Client: My target is the DUF4236 domain-containing protein from Alkalihalophilus.

Target: MAFRFRRSKKIAPGVRINVSKKSIGLSLGGKGFRHSINTSGRRTTTAGIPGTGMSYSKSHSSAKGRKTNSSQALSKKATDQSNEASQLVEEYEQHIKALQELHLRVSEPINWKEKASETPPFSIGEMGPIETDARREIEQYKPSFFSRLLKKEAKEMAELEEKLEHAILKDKESYAAWLNRVKKAQTLAAGGVEVYKELLDETDLFQTAEEYGAAVELVPIDKSEVILTFLVNDDVIPDETFSLTKTGKLSRKAHTKTNYYHLYQQFICSLLLKAARDCLHALPDVTSVHCHVEERRMDPADGHHKNSRLIEVTFTRALMESKRFEHIDAKAAVAGYDPAWKFLKTKGFQPIR

Starting minibinder: MSRAERRAARDELRALVAELRREIDDGGSPRAVARVAERIVRVPRRAPSGGSIRFELIYAILLLERYARTNDPDFVLELA

Predicted starting complex, target first:
Amino acid sequence: MAFRFRRSKKIAPGVRINVSKKSIGLSLGGKGFRHSINTSGRRTTTAGIPGTGMSYSKSHSSAKGRKTNSSQALSKKATDQSNEASQLVEEYEQHIKALQELHLRVSEPINWKEKASETPPFSIGEMGPIETDARREIEQYKPSFFSRLLKKEAKEMAELEEKLEHAILKDKESYAAWLNRVKKAQTLAAGGVEVYKELLDETDLFQTAEEYGAAVELVPIDKSEVILTFLVNDDVIPDETFSLTKTGKLSRKAHTKTNYYHLYQQFICSLLLKAARDCLHALPDVTSVHCHVEERRMDPADGHHKNSRLIEVTFTRALMESKRFEHIDAKAAVAGYDPAWKFLKTKGFQPIR
Amino acid sequence: MSRAERRAARDELRALVAELRREIDDGGSPRAVARVAERIVRVPRRAPSGGSIRFELIYAILLLERYARTNDPDFVLELA
């Protein structure tokens, strides 16, 4: 049995050093993003970082190159660099695709009448089912022969009691969640627009916008019309492209201004289509979604920074329901709603007011 | 945080990742590599990530994986 030495030190938020005799691990990350490396060659990328726009977990395996007699060191270096480049290009391509496909991340329509009629998870004043099961385990506890021999009875009972405390909390949370949902559905049925933001929050719209560095505000006009105001920026758009050369090496190039602003336009249009669809799916009485897109810019007329209006567009339920979104071009789809916008290929969206 | 501050953080991160790549390619010691990696991870604390920052961090991780595998396969540095 070999002696093991392992230390872990948190250096900063999202940064930890683990040191052992045979390994030191590197994990880079922050809120919602983490990537770990060790000597086993296993890698796991878990991403869901606010402002970056991706959330997924991916495992990678290392592949060994086949060696030759006379140039193993050079061949190994070239193979390692090629694998590294391929991984980076794959991550880049997935991000670029995700930026343009937000409109495919739409919740199913919500049937609030059905939710309003849901029975409670258990009757008020009665014990919840998770607590009932946990109490039964305590009542039926019989220490095994080995538990008595090793004097584990008190520890095993303490574990059951902790499980009971957790079960009580889970049942309370389940009942509260049901009650809150019924109350929201009842307010909606009465024509109360004050719950519209909470109902839209049942979708992933606000979280998705935050992942891509955007803020979204909902203001109802009445039960059939809402305003969504987006505060966006182009920080989520990479300023370089990543590709492989014919020999498998990494190629990094600045985006042309045209390609940069085209990608930004596609991102904004995709987000607008998602937001309109999520609204119409979560808010059945809404027939028109008025979208305003803004960016913080310096006003050249007075030198002050303000939220400059870039886009105004209205989506209607009738037109949205007539479209198939699986293979659309997001910019072309938004253009079909006759938006107010000024777009320059090399400068992007220009203020309209 | 201003657009200029975010761009400055991006440029700093890009320079540090280029330094990391050179250190690894030149056969730098584990301490030298770890020191550059430590500087890299401090940048996102001051400038929440954008698109370019994301890919610099991914590139740094891939570079460090190559270093650990090729220069000391039993040596893995974890900055968490």

Consultant: All structures and binding outcomes here are computed predictions, not measurements.

Client: Rate the binder mutations R69A and L77F: do they help, hurt, or leave things neutral?

Consultant: Neutral, by prediction, so the start remains the running best. R69A removes a positive charge near target R43. Binder F77 still packs on target I24, but loses the leucine's contact with I17 and backbone hydrogen bonding to L26. Gain and loss may cancel.

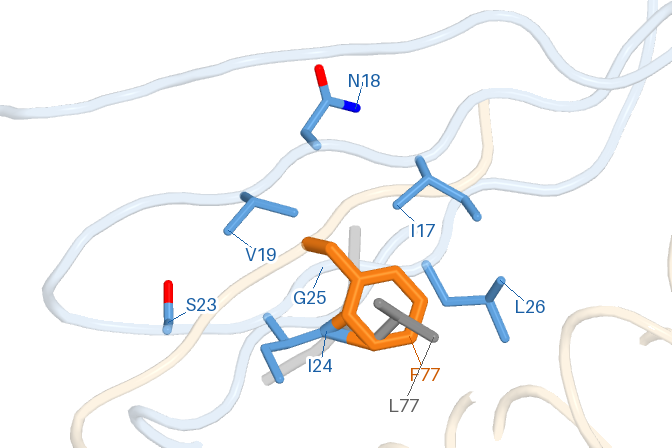
L77F near target I17, I24 and L26, with the old side chain gray, the new one orange and target residues blue. Here and below, any dashes link polar atoms that lie close in one sampled model; the text goes by what most predictions agree on, which may be fewer bonds.

Client: Would you expect E38R with E78W to loosen the binder's hold?

Consultant: Yes, the predicted hold is far looser, and both are dropped. Binder E38 has no stable contact to lose, while E78 pairs its strand backbone with target N18 and G25. The variant cannot be placed reliably, so the cause is unclear.

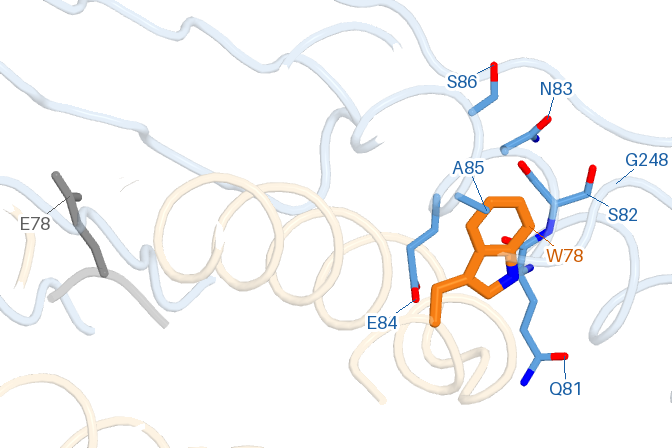
E78W, overlaid on the earlier pose, near target Q81, E84 and A85.

Client: Suppose R42M and F55K were present. Would this be a poorer binder?

Consultant: Yes, a far poorer one as modelled, so neither stays. Binder R42 only grazes target I11, but F55, on helix 3, nestles among target E91, Y92, H95, P238 and F242. No trustworthy pose emerges, though burying a charge in that largely hydrophobic pocket is a plausible cost.

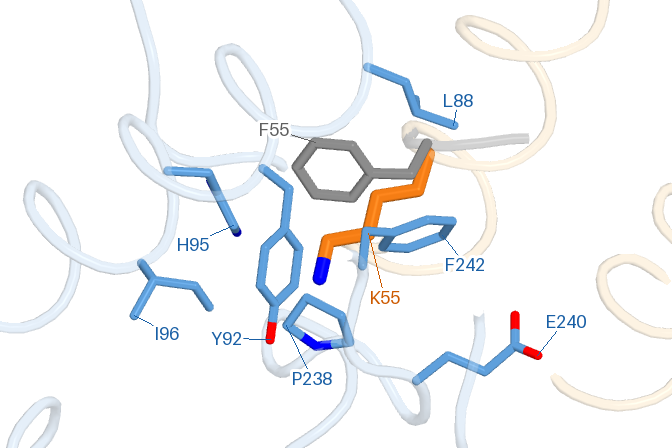
F55K, overlaid on the earlier pose, among target Y92, H95, P238 and F242.

Client: Is the A60L, L79Y variant predicted to bind more strongly?

Consultant: No, it is predicted to bind more weakly and is set aside. Binder L60 reaches target L26 from helix 3, while Y79 gives up the leucine's packing on that residue and merely brushes target F33 and its neighbors. The pose shifts, and either mutation could be responsible.

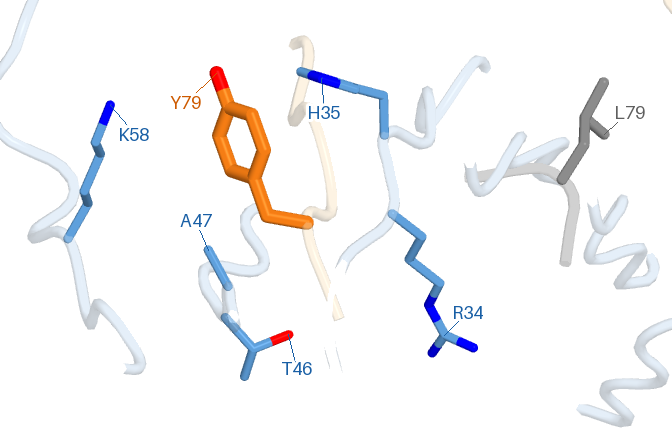
L79Y near target R34, H35 and T46, with the old binder overlaid on the new pose.

Client: Would P73F with E78Q hurt how the binder sticks?

Consultant: No, likely no real effect on predicted binding, and the running best stands. Binder loop position 73 only skims the target either way. Position 78 moves its backbone pairing from target N18 and G25 to L28, suggesting the strand can settle in different ways.

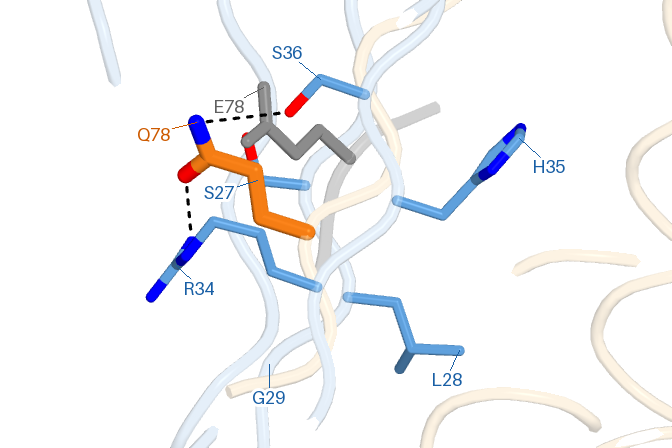
E78Q near target S27, L28 and G29, with the old binder overlaid on the new pose.

Client: Evaluate Y59R with V76D: better binder, worse, or equivalent?

Consultant: Far worse, as computed, and not kept. On helix 3, binder Y59 lies against target E84, L88 and L250; arginine retains only L88 and sits near the like-charged target R252. Binder D76 loses valine's packing and its backbone bonds to target I24 and G25. Both new charges may be poorly placed.

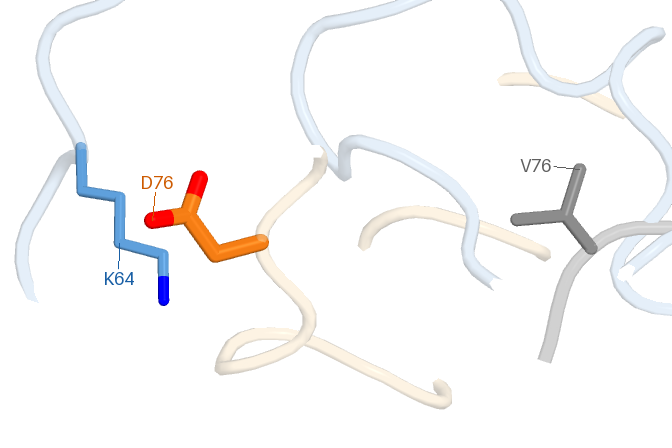
V76D near target K64, with the old binder overlaid on the new pose.

Client: How would you rate F75L with E78D?

Consultant: Predicted neutral, so nothing is carried forward. Binder L75 lets go of target I24, and D78 loses the backbone pairing with target N18 and G25. The contacts don't explain why these losses cost so little.

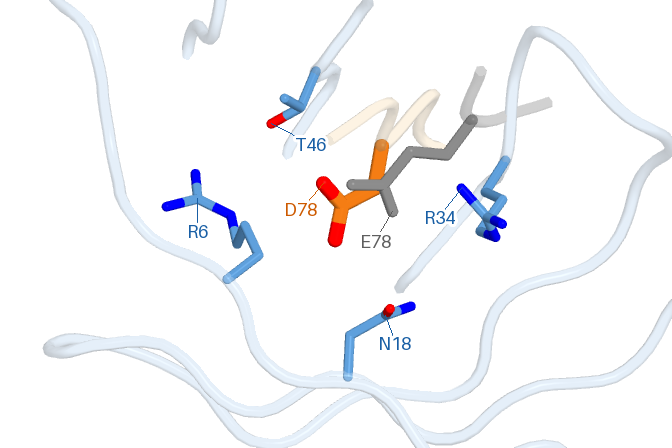
E78D near target N18 and R34, with the old binder overlaid on the new pose.

Client: Would you expect D74W with E78S to loosen the hold?

Consultant: Yes, the modelled hold loosens greatly, and the pair is discarded. Binder D74 lightly touches target K22 and T39, and E78 pairs with target N18 and G25. The variant docks differently, with neither new residue steadily engaged, so their effects can't be separated.

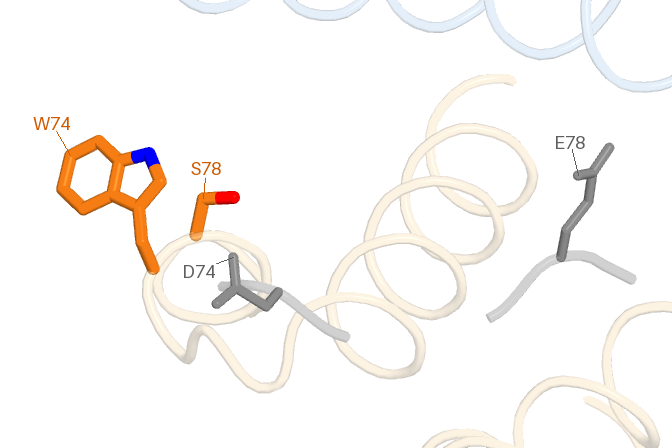
E78S and D74W, with the old binder overlaid on the new pose and no target residue close enough to draw.

Client: Suppose F55M and A80S were present. Would the binder be poorer?

Consultant: No, it is predicted to be better and becomes the running best. Binder M55 keeps target Y92, P238 and F242, trading E91 and H95 for L88. Flexible, nonpolar methionine may fit this pocket more comfortably than a rigid ring. But S80 also loses alanine's contact with target R16 and the pose shifts, so the credit belongs to the pair.

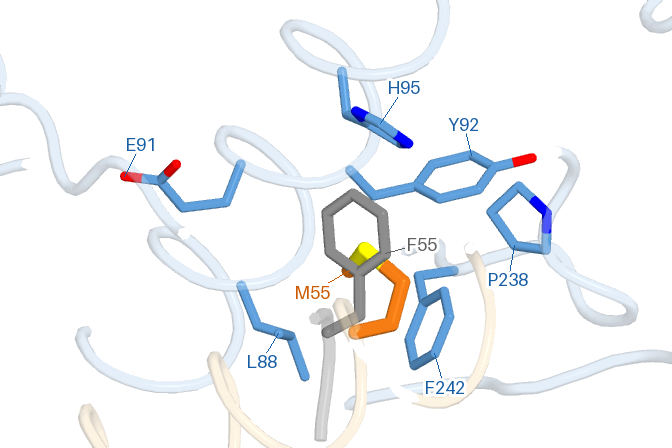
F55M among target L88, Y92, P238 and F242.

Client: On that background, is the R3K, I53F variant predicted to bind more strongly?

Consultant: No, predicted binding is comparable, and neither is adopted. On helix 1, binder K3 preserves the salt bridge to target D234 but not to E295, which seems dispensable. Binder position 53 makes no lasting contact either way.

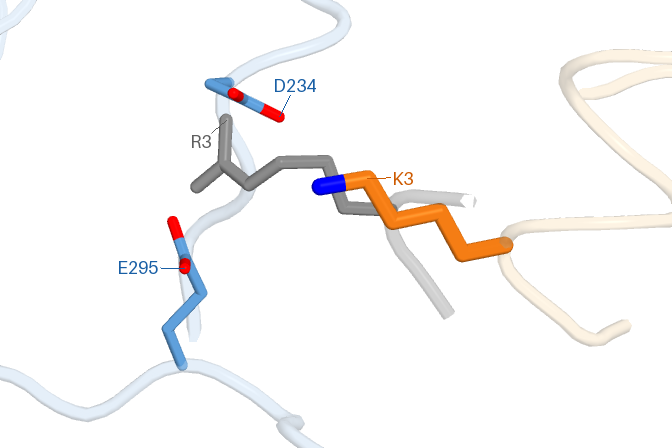
R3K beside target D234 and E295.

Client: Would Y59L with R66Y hurt how it sticks?

Consultant: Yes, it's predicted to hurt badly, so both are rejected. Binder Y59 covers target E84, L88 and L250, while R66 lies along target D80 and Q81 and forms a salt bridge with E84. There is no dependable new pose, but leucine has less reach and tyrosine lacks the positive charge, and either could matter.

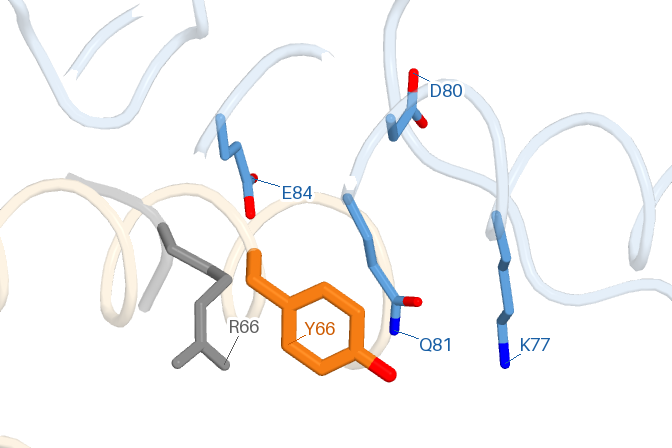
R66Y near target K77, D80, Q81 and E84.

Client: Evaluate E38I with M55E: better, worse, or equivalent?

Consultant: A far worse binder by prediction; the running best holds. Binder position 38 stays unengaged. E55 still meets target L88, Y92 and F242 but loses P238. As with lysine, the likely penalty is a charge in a nonpolar pocket.

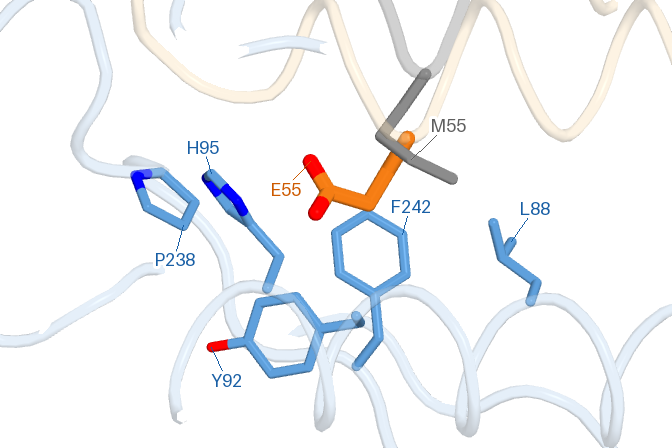
M55E among target L88, Y92, P238 and F242.

Client: Rate S49A with E56S: helps, hurts, or neutral?

Consultant: Hurts predicted binding severely, so neither is kept. Binder S49, in a loop, has only a faint contact with target G213 to lose. E56S removes a salt bridge to target R252, which may outweigh any relief of repulsion from target E240.

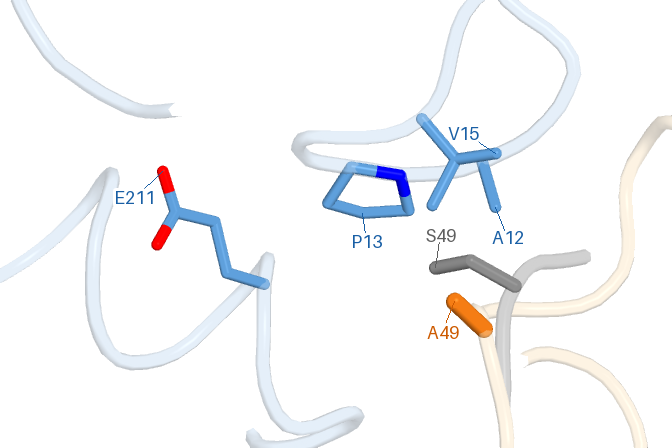
S49A near target P13 and E211, with the old binder overlaid on the new pose.

Client: Would you expect P44L with I53L to loosen the hold?

Consultant: Yes, it is expected to loosen, and the pair is dropped. Binder L44, on helix 2, gains packing against target I11, while position 53 remains without a stable partner. The pose shifts, but the contacts don't account for the decline.

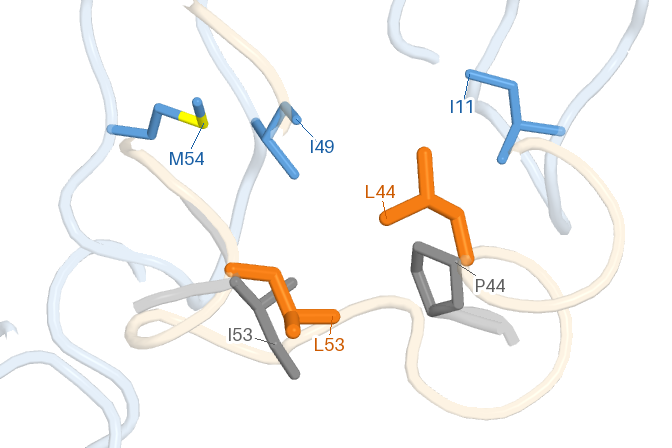
P44L and I53L with target I11, I49 and M54.

Client: Suppose E78R and S80R were present. Would it be a poorer binder?

Consultant: No, about as good as before in the predictions, so the running best is unchanged. In that design neither binder position holds the target steadily, and the arginines find no partner either.

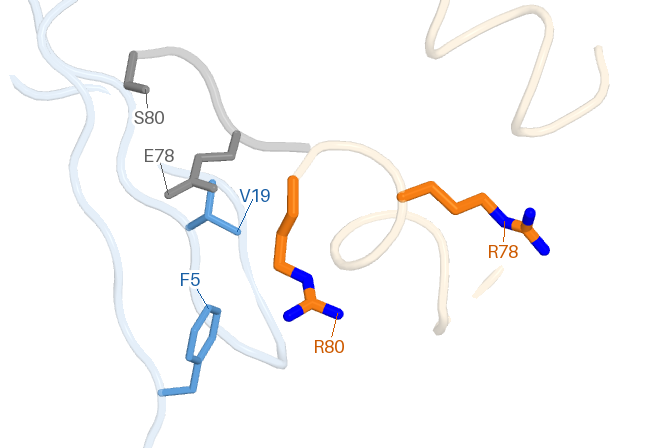
E78R and S80R near target F5 and V19, with the old binder overlaid on the new pose.

Client: Is the E78A, S80R variant predicted to bind more strongly?

Consultant: No, computed binding is comparable, and it isn't adopted. Both binder positions again lack firm contacts. This round differs from the previous one only at 78, where alanine and arginine appear interchangeable.

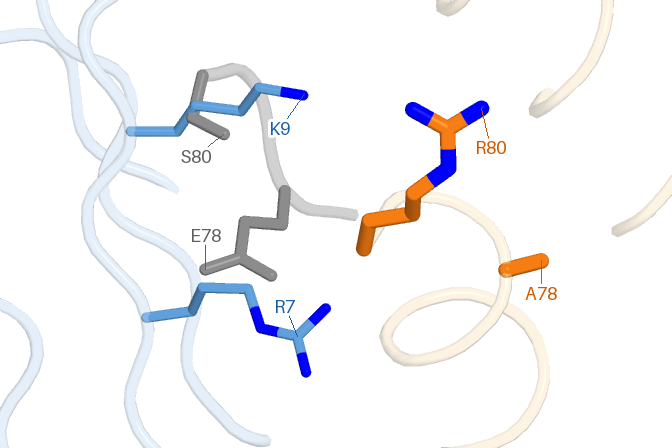
E78A and S80R near target R7 and K9, with the old binder overlaid on the new pose.

Client: Would P73L with V76T hurt how it sticks?

Consultant: No, it is predicted to help, and both join the running best. Binder P73 has no stable contact, whereas L73 packs against target K22 and I24. Binder V76 by now only grazes target R6, whereas T76 forms backbone hydrogen bonds with target I24 and L26. Leucine may anchor the loop while threonine, which favors strands, supports the pairing. The pose shifts, and neither mutation is isolated.

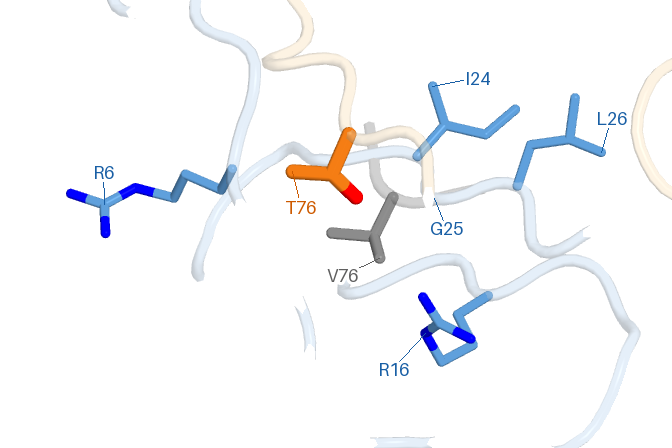
V76T beside target I24, G25 and L26, with the old binder overlaid on the new pose.

Client: Which design is best overall?

Consultant: The one carrying F55M, P73L, V76T and A80S. It is predicted to bind far better than the start, with a confidently modelled interface.

Final design: MSRAERRAARDELRALVAELRREIDDGGSPRAVARVAERIVRVPRRAPSGGSIRMELIYAILLLERYARTNDLDFTLELS

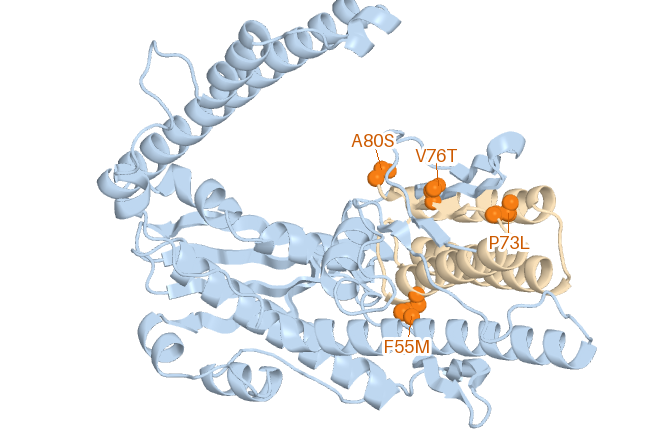
The final complex, with the target pale blue, the binder pale orange and side chains that differ from the start as orange spheres.

Client: What does this target want from a binder?

Consultant: The predictions favor a hydrophobic face on helix 3. Binder M55 fills the pocket of target L88, Y92, P238 and F242, and binder I58, Y59 and L62 gather around target L88. Position 55 does best nonpolar; both variants with a charge there fare far worse.

Around that face they favor complementary charges: binder E56 against target R252, binder R66 against target E84, and helix 1's arginines at 3, 6, 10 and 14 against target D234, D235, D239 and E240. Lysine also seems to serve at 3.

They also favor a binder strand whose backbone, at 74, 76, 78 and 80, pairs along target K22 to L28, with nonpolar packing from binder L73, F75, L77 and L79. Position 78 tolerates several side chains, though tryptophan and serine appear in losing pairs.

The predictions argue against charging position 55, replacing binder E56, Y59 or R66, or introducing D74W or V76D. Since mutations come in pairs throughout, each of those warnings is an inference.